A binder for this site on the DUF2513 domain-containing protein has to deal with two kinds of chemistry at once. The target's helices present glycine, alanine, valine and leucine alongside long, charged arginine and glutamate side chains. Covering nonpolar surface is generally favorable, whereas taking water away from a charge carries a cost unless a polar partner replaces it.

The target sequence is: MRRDPDLEREILLAIESYDGEAAPGYANLGDLGAARIQVNYQVRLLDEAGLIFAVDAETMGDRFAMLPIRLTMAGHEYLDTIRDEEVWRRTKEGARAVGSFSLATLGALARGLVREKIRKHTGVEVDL

The binder is a nanobody, numbered sequentially along its chain rather than by an antibody scheme, and it starts as: EVQLVESGGGLVQAGGSLRLSCVASGIDNDLSFMAWYRQPPGNERDWVATIFEDETFYADSVKGRFTVSRDNAKNTLYLQMNSLEPEDTATYYCWDLFEDIWGQGTLVTVSS

This is the structural model for those sequences.
């Protein structure tokens, strides 16, 4: 089972957009266009990475299952860097050109791209 | 106008060396993320080497033979290619991540 950085981003967006009105206390991810086991696997990895808070819900019939509760602060900060579609596309191009799709690499590239966008359009140098 | 222009390609015998140059104009990002790609005849464009700030990265097929470097005073990216093999025959392109632009390419032909 492989990491899927695009699916991971969609999961973070889905958790963020869930308003939490329903009684269950966990985010409903809806249809993300991927197999359930794949979604479960990415949710588990995102929890292990500390980007979300989730609780174990694995059963014999539902491997890797987790109930995503919310984004952590680290999850919000990471999502803010990769939220923009153009930034995300370029982040993946940079990740490919350095041979790493680690969360640390993706974050560093995305922050660099956001920083350059701000500098180019405002003249203000920011430290992200 | 933002532009990248490659030069230094040519015909070389196997075992030989070439140095490619990529001159950037209209770019003010200190060339902090630049890469070399190559497109062999009839194939897709493949990644070769990257310079990101002060770090360099290489495809396994060129590691130890190719060296990427940059001269910010001249706004130029270099690719030193040593121990060239016929499989290195391709059009070589430079790419700037932050501007998302490509050069026109320079052809390298390695004869056996």
């Amino acid at each position: 089972m492989r990491r899927d950085p695009d699916l991971e981003r969609e999961i973070l967006l889905a958790i963020e957009s869930y308003d939490g009105e329903a009684a269950p206390g966990y985010a409903n991810l809806g249809d993300l266009g991927a197999a359930r086991i794949q979604v479960n696997y990415q949710v588990r990895l995102l929890d292990e990475a500390g980007l979300i808070f989730a609780v174990d819900a694995e059963t014999m019939g539902d491997r890797f299952a987790m109930l995503p509760i919310r984004l952590t602060m680290a999850g919000h900060e990471y999502l803010d860097t990769i939220r923009d579609e153009e930034v995300w596309r370029r982040t993946k191009e940079g990740a490919r050109a350095v041979g790493s799709f680690s969360l640390a690499t993706l974050g560093a590239l995305a922050r660099g791209l956001v920083r350059e966008k701000i500098r180019k359009h405002t003249g203000v140098e920011v430290d992200l | 106008e933002v532009q990248l222009v490659e030069s230094g390609g040519g015909l070389v015998q196997a075992g030989g060396s070439l140095r490619l140059s990529c001159v950037a104009s209209g770019i003010d990002n200190d060339l902090s993320f630049m890469a070399w790609y190559r497109q062999p005849p009839g194939n897709e464009r493949d990644w070769v080497a990257t310079i990101f700030e002060d770090e360099t990265f290489y495809a396994d097929s060129v590691k130890g033979r190719f060296t990427v470097s940059r001269d910010n005073a001249k706004n130029t990216l270099y690719l030193q290619m040593n121990s060239l093999e016929p499989e290195d025959t391709a059009t070589y392109y430079c790419w700037d991540l932050f501007e998302d632009i490509w050069g026109q390419g320079t052809l390298v032909t390695v004869s056996s």

All structures and changes in binding described here are computational predictions, not laboratory observations.

Trial 1 changes D to I at position 28, in the binder's CDR1 loop, and D to E at position 100, in CDR3. D28 makes a salt bridge and a backbone hydrogen bond with target R119, while D100 pairs with target R89. The variant ranks worse, and the starting design remains the running best. No reliable pose emerges, so the new contacts are unknown. Either losing a charge or lengthening an acidic side chain could be responsible.

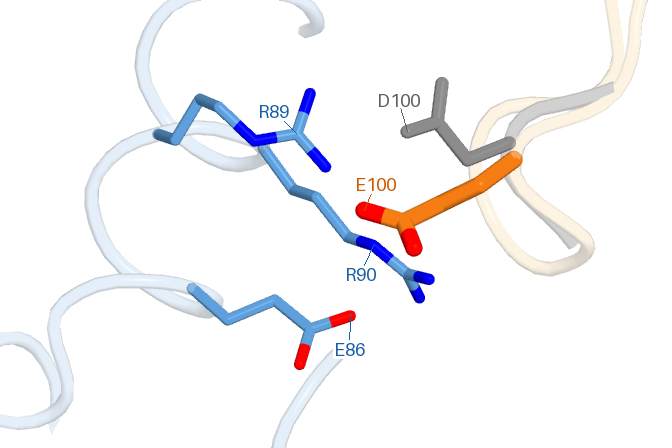
D to E at position 100, overlaid on the earlier pose, with the old side chain gray, the new one orange and target E86, R89 and R90 blue. The close-ups each come from a single predicted structure, whose polar contacts are dashed; some don't hold up in repeat predictions, and the text doesn't count them.

Trial 2 changes E to D at position 99 and D to T at position 100, whose old side chains form salt bridges with target K120 and R89, respectively. The result is a poorer predicted binder. Its placement is uncertain, but shortening one acid and removing the other may weaken both pairings.

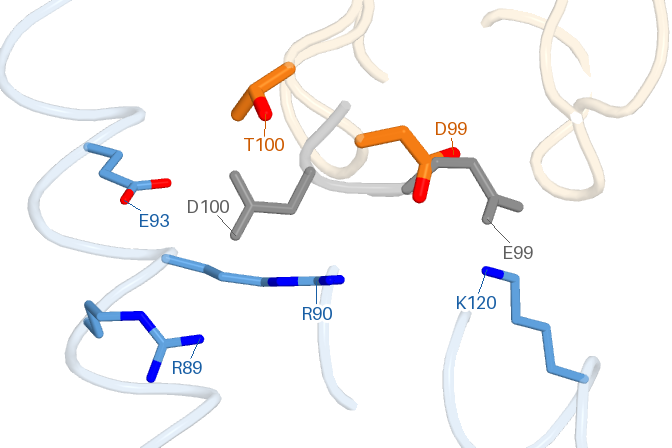
E to D at position 99 and D to T at position 100, with target R89, R90, E93 and K120.

Trial 3 changes E to N at position 55, in CDR2, and L to Y at position 97, in CDR3. E55 has no consistent target contact, and L97 rests against target R90 and G94. This design is predicted to bind more tightly, and both edits enter the running best. Y97 keeps the leucine's packing, reaches target L109 and L113, and hydrogen bonds with R90, although binder F98 loses its backbone bond to that arginine. N55 stays out of contact, so the ring's longer reach is the likelier explanation, though neither edit is tested alone.

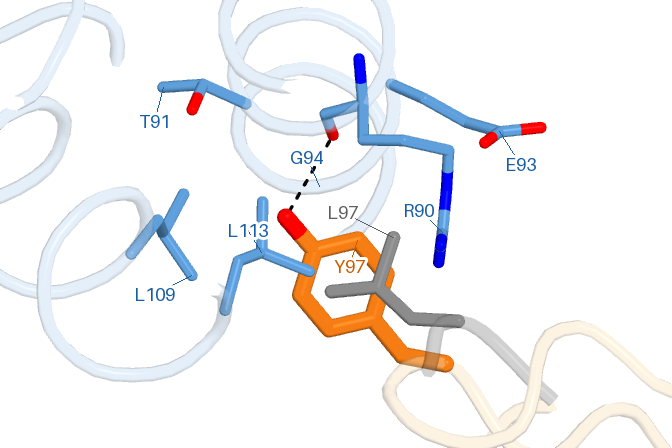
L to Y at position 97, with target R90, G94, L109 and L113.

Trial 4 changes E to R at position 99. The glutamate pairs with target K120 but also lies near the like charge of target E116. Predicted binding is about the same, and the edit is not kept. R99 forms a salt bridge with E116 but approaches target R119, apparently exchanging one mix of attraction and repulsion for another. Elsewhere, binder F98 gains contact with target L109, while binder D28 loses its salt bridge and binder T50 its hold on target A97.

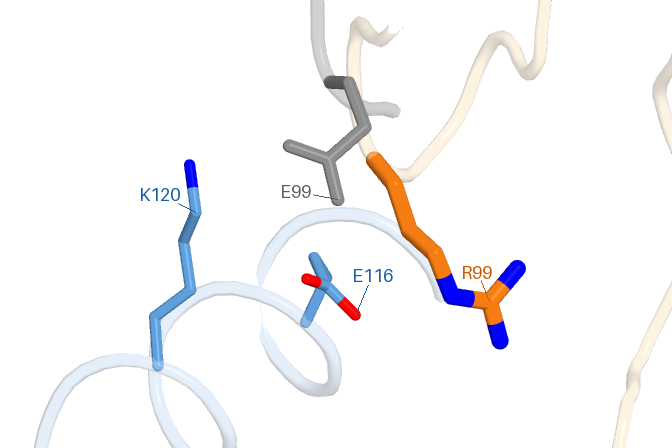
E to R at position 99, with target E116 and K120.

Trial 5 changes T to K at position 50, in CDR2, where threonine touches target A97 and hydrogen bonds to its backbone. The variant ranks better and becomes the running best. Lysine keeps the hydrogen bond without the packing, and binder D28 shifts its salt bridge from target R119 to R115. Binder F33 and W95 also lose contact with target A97 and E93, respectively. The gain belongs to this edit, but the contacts do not clearly explain it.

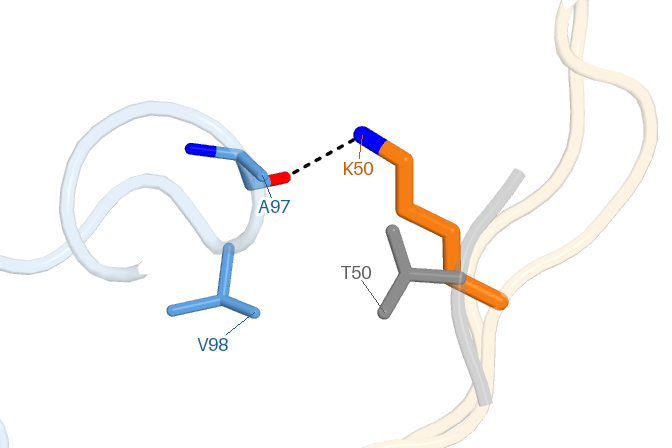
T to K at position 50, with target A97 and V98.

Trial 6 changes F to H at position 52, a CDR2 residue lying against target V98, T105 and L109. The design is predicted to bind far more weakly, and it has no dependable pose. Histidine is smaller and more polar than phenylalanine, which probably suits this largely nonpolar patch badly.

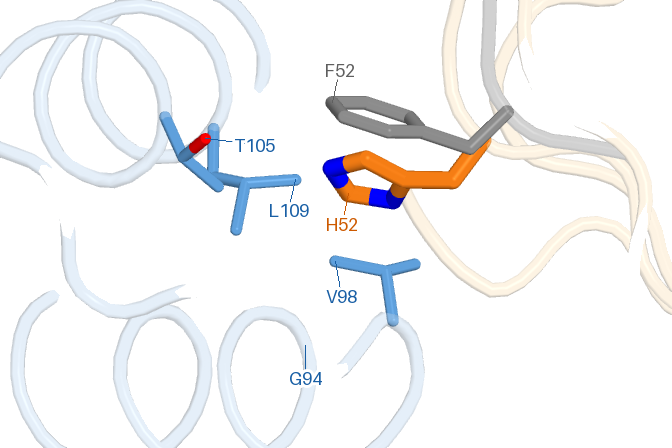
F to H at position 52, overlaid on the earlier pose, with target V98, T105 and L109.

Trial 7 changes F to V at position 52 and E to W at position 53. F52 covers the same patch, while E53 only grazes target A108. This is a far poorer predicted binder, with an unresolved binding mode. Valine may be too short to replace the ring, or the neighboring tryptophan may not fit.

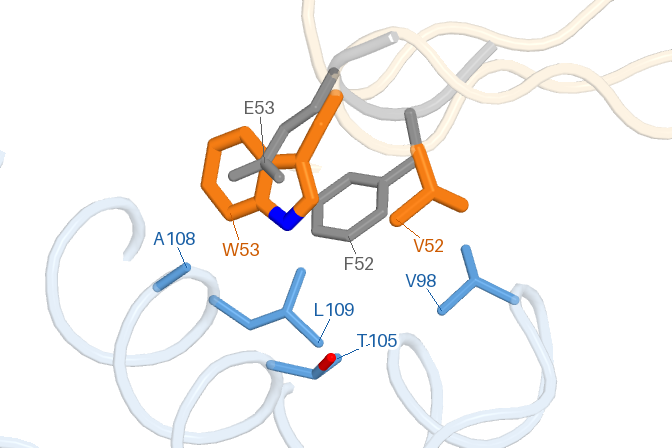
F to V at position 52 and E to W at position 53, overlaid on the earlier pose, with target V98, T105, A108 and L109.

Trial 8 changes D to F at position 100, where the aspartate now sits against target R90. The variant ranks far worse. Its contacts cannot be assigned, but a bulky neutral ring is plausibly a poor substitute for a small acid beside arginine.

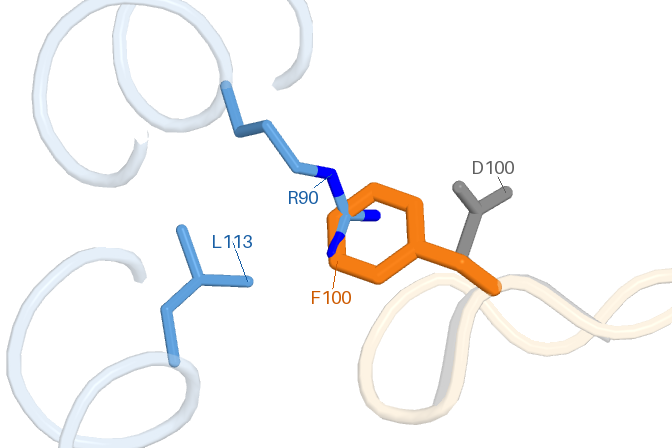
D to F at position 100, overlaid on the earlier pose, with target R90 and L113.

Trial 9 changes D to K at position 28 and F to L at position 57. D28 pairs with target R115 while lying against target E125, and F57, in CDR2, touches target V98. Much weaker binding is predicted, with no trustworthy pose. Repulsion from R115 and reduced cover of V98 are both possible causes.

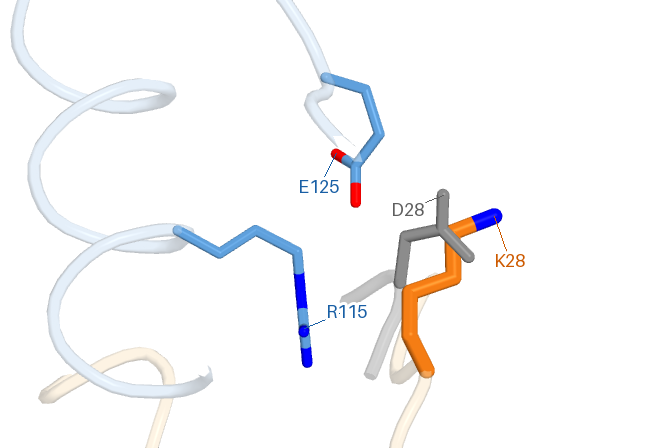
D to K at position 28, with target R115 and E125.

Trial 10 changes D to E at position 28 and Y to F at position 97. D28 has the contacts just described, and Y97 hydrogen bonds with target R90 while covering G94, L109 and L113. The design ranks about level with the running best, and neither edit is retained. F97 preserves the packing and the bond made by its own backbone, but loses the bond to R90's backbone. E28 no longer pairs with R115. This suggests that the ring at position 97 matters more than its hydroxyl, and that the salt bridge at position 28 is dispensable.

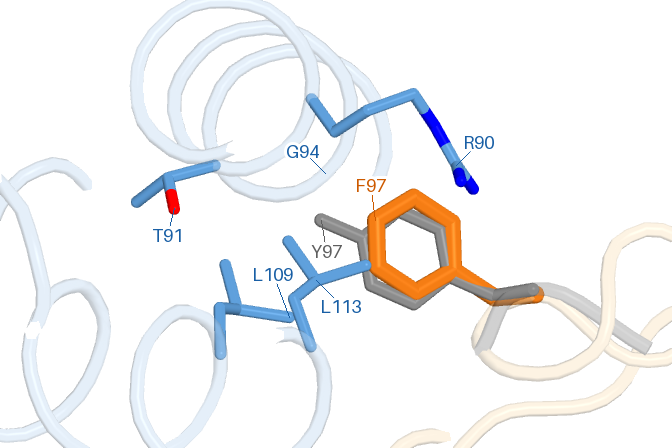
Y to F at position 97, with target R90, G94, L109 and L113.

Trial 11 changes F to I at position 33, in CDR1, and Y to S at position 97. F33 covers target G94, V98 and L109, and Y97 spans target R90, G94, L109 and L113. The outcome is a much poorer predicted binder that cannot be placed reliably. Glycine has no side chain, so removing both rings may leave a hollow above G94 unfilled.

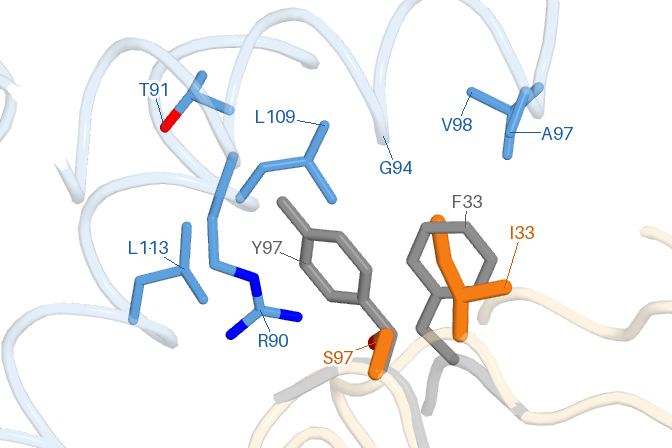
F to I at position 33 and Y to S at position 97, overlaid on the earlier pose, with target R90, G94, V98, L109 and L113.

Trial 12 changes F to W at position 52 and E to R at position 99. F52 contacts target V98, T105 and L109, while E99 now pairs with target R119 and K120, still close to E116. This is a better predicted binder, and both edits are carried forward. W52 keeps V98 and L109 and touches target A108 in place of T105. R99 pairs with E116 while lying near R119, and binder D28 loses its bonds to target R115. Since the arginine made little difference in trial 4, the larger ring may supply the gain, but that earlier test lacked K50 and tryptophan is not tested alone.

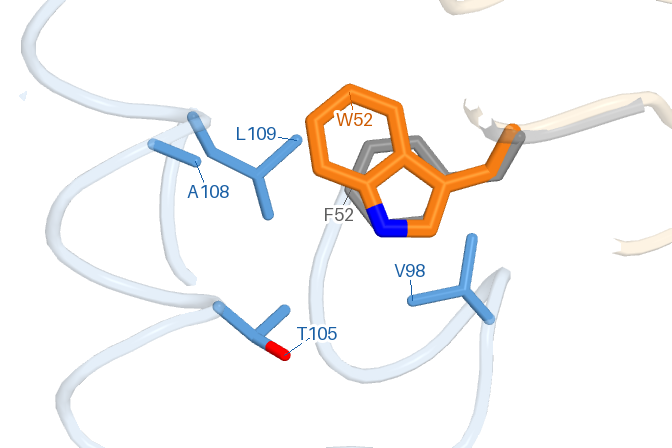
F to W at position 52, with target V98, T105, A108 and L109.

Trial 13 changes F to T at position 33 and K to W at position 50. F33 lies over target G94, V98 and L109, and K50 touches target A97 and bonds to its backbone. The pair ranks far worse. T33 makes no lasting contact, while W50 meets G94 and A97 without the hydrogen bond, and binder F98 loses its bond to target R90. Added packing, including some by binder W52 and W95, apparently cannot offset these losses.

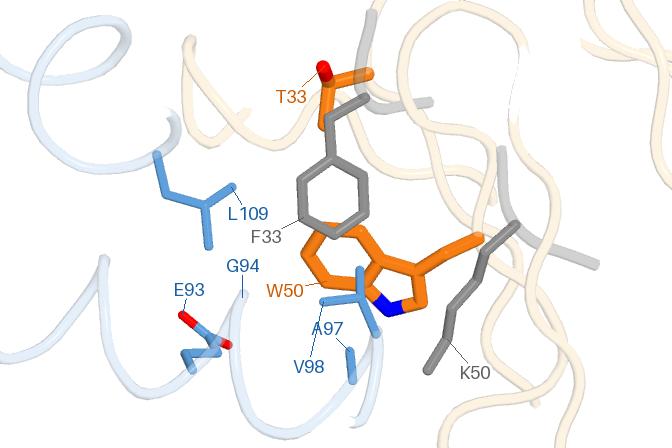
F to T at position 33 and K to W at position 50, with target G94, A97, V98 and L109.

Trial 14 changes F to W at position 57, which touches target V98, and Y to L at position 97, which stretches from target R90 to L109 and L113. The variant is predicted to bind much more weakly, and its pose is uncertain. Restoring leucine probably gives up the reach gained in trial 3, although crowding by W57 could also contribute.

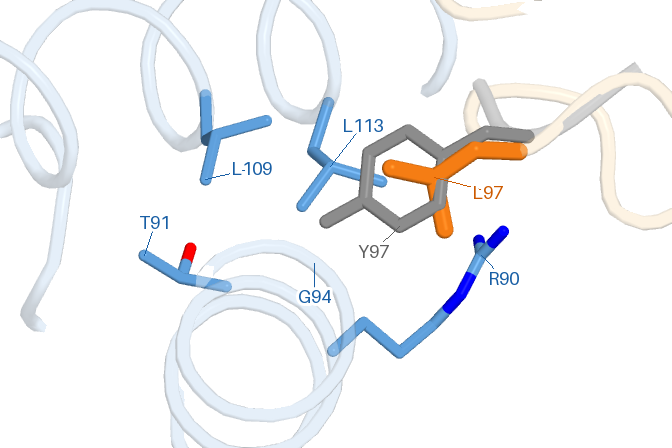
Y to L at position 97, with target R90, G94, L109 and L113.

Trial 15 changes F to P at position 33 and F to L at position 98. F33 covers target G94, V98 and L109. Binder F98, in CDR3, lies on target L109, G112 and L113, with its backbone bonded to R90. This design ranks far worse and yields no convincing pose. Losing the rings likely reduces packing, and proline may also distort the backbone.

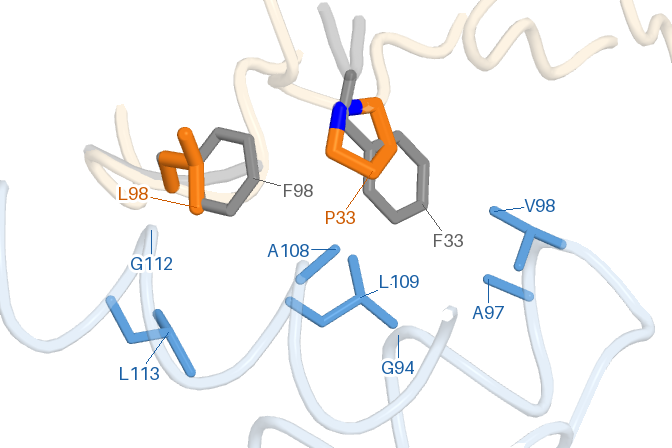
F to P at position 33 and F to L at position 98, with target G94, V98, L109, G112 and L113.

Trial 16 changes only F to M at position 98, replacing the ring over target L109, G112 and L113. Predicted binding is far weaker. The new contacts are unknown, but hydrophobicity alone seems insufficient here, and a flat, rigid ring may fit over G112 better than a flexible chain.

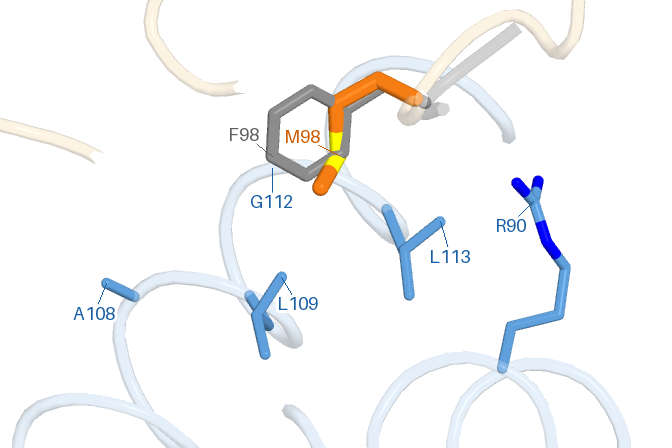
F to M at position 98, with target R90, L109, G112 and L113.

Trial 17 changes F to I at position 33 and W to T at position 52. Both rings contact target V98 and L109, with F33 also on target G94 and W52 on A108. The variant is a far poorer predicted binder. Each new side chain reaches only V98, binder F57 loses that contact, and binder K50 and F98 lose their hydrogen bonds. The smaller side chains seem to loosen the wider interface.

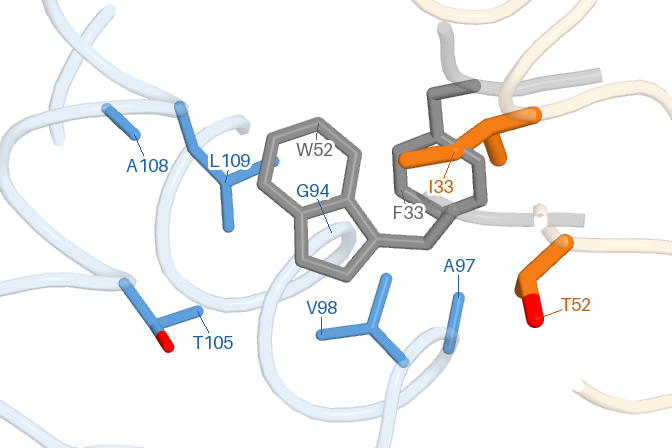
F to I at position 33 and W to T at position 52, with target G94, V98, A108 and L109.

The overall best is the design from trial 12, which ranks far better than the start. It carries T to K at position 50, F to W at position 52, E to N at position 55, L to Y at position 97 and E to R at position 99.

Its sequence is: EVQLVESGGGLVQAGGSLRLSCVASGIDNDLSFMAWYRQPPGNERDWVAKIWEDNTFYADSVKGRFTVSRDNAKNTLYLQMNSLEPEDTATYYCWDYFRDIWGQGTLVTVSS

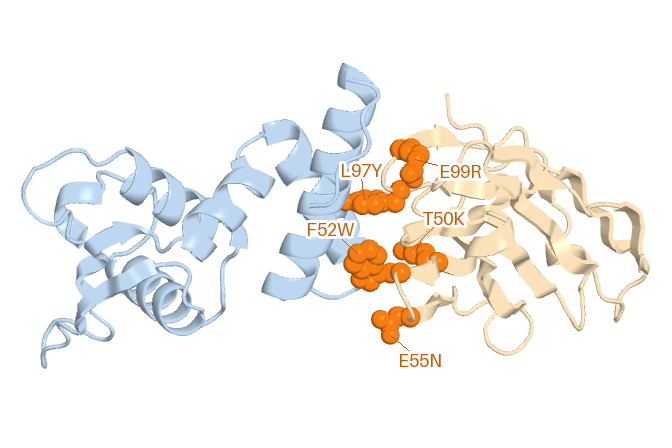
The whole final complex, with the target pale blue, the binder pale orange and the side chains that differ from the start as orange spheres.

The predictions favor a binder that lays aromatic rings over the target's glycines and nonpolar side chains. Binder F33, W52, Y97 and F98 converge on target L109 and together cover G94, V98, A108, G112 and L113, with binder F57 adding contact at V98. Position 52 suits tryptophan or phenylalanine, position 97 tyrosine or phenylalanine, and position 98 phenylalanine. The case for phenylalanine at positions 33 and 57 rests on paired edits and is less certain.

Around this core, the predictions favor lysine at position 50, bonded to the backbone of target A97, and aspartate at position 100, beside target R90. Position 99 accepts either charge, and position 28 appears to tolerate either acid. The edits to avoid are those that put a bulky nonpolar group at position 100 or replace the central rings with smaller, more polar or more flexible side chains.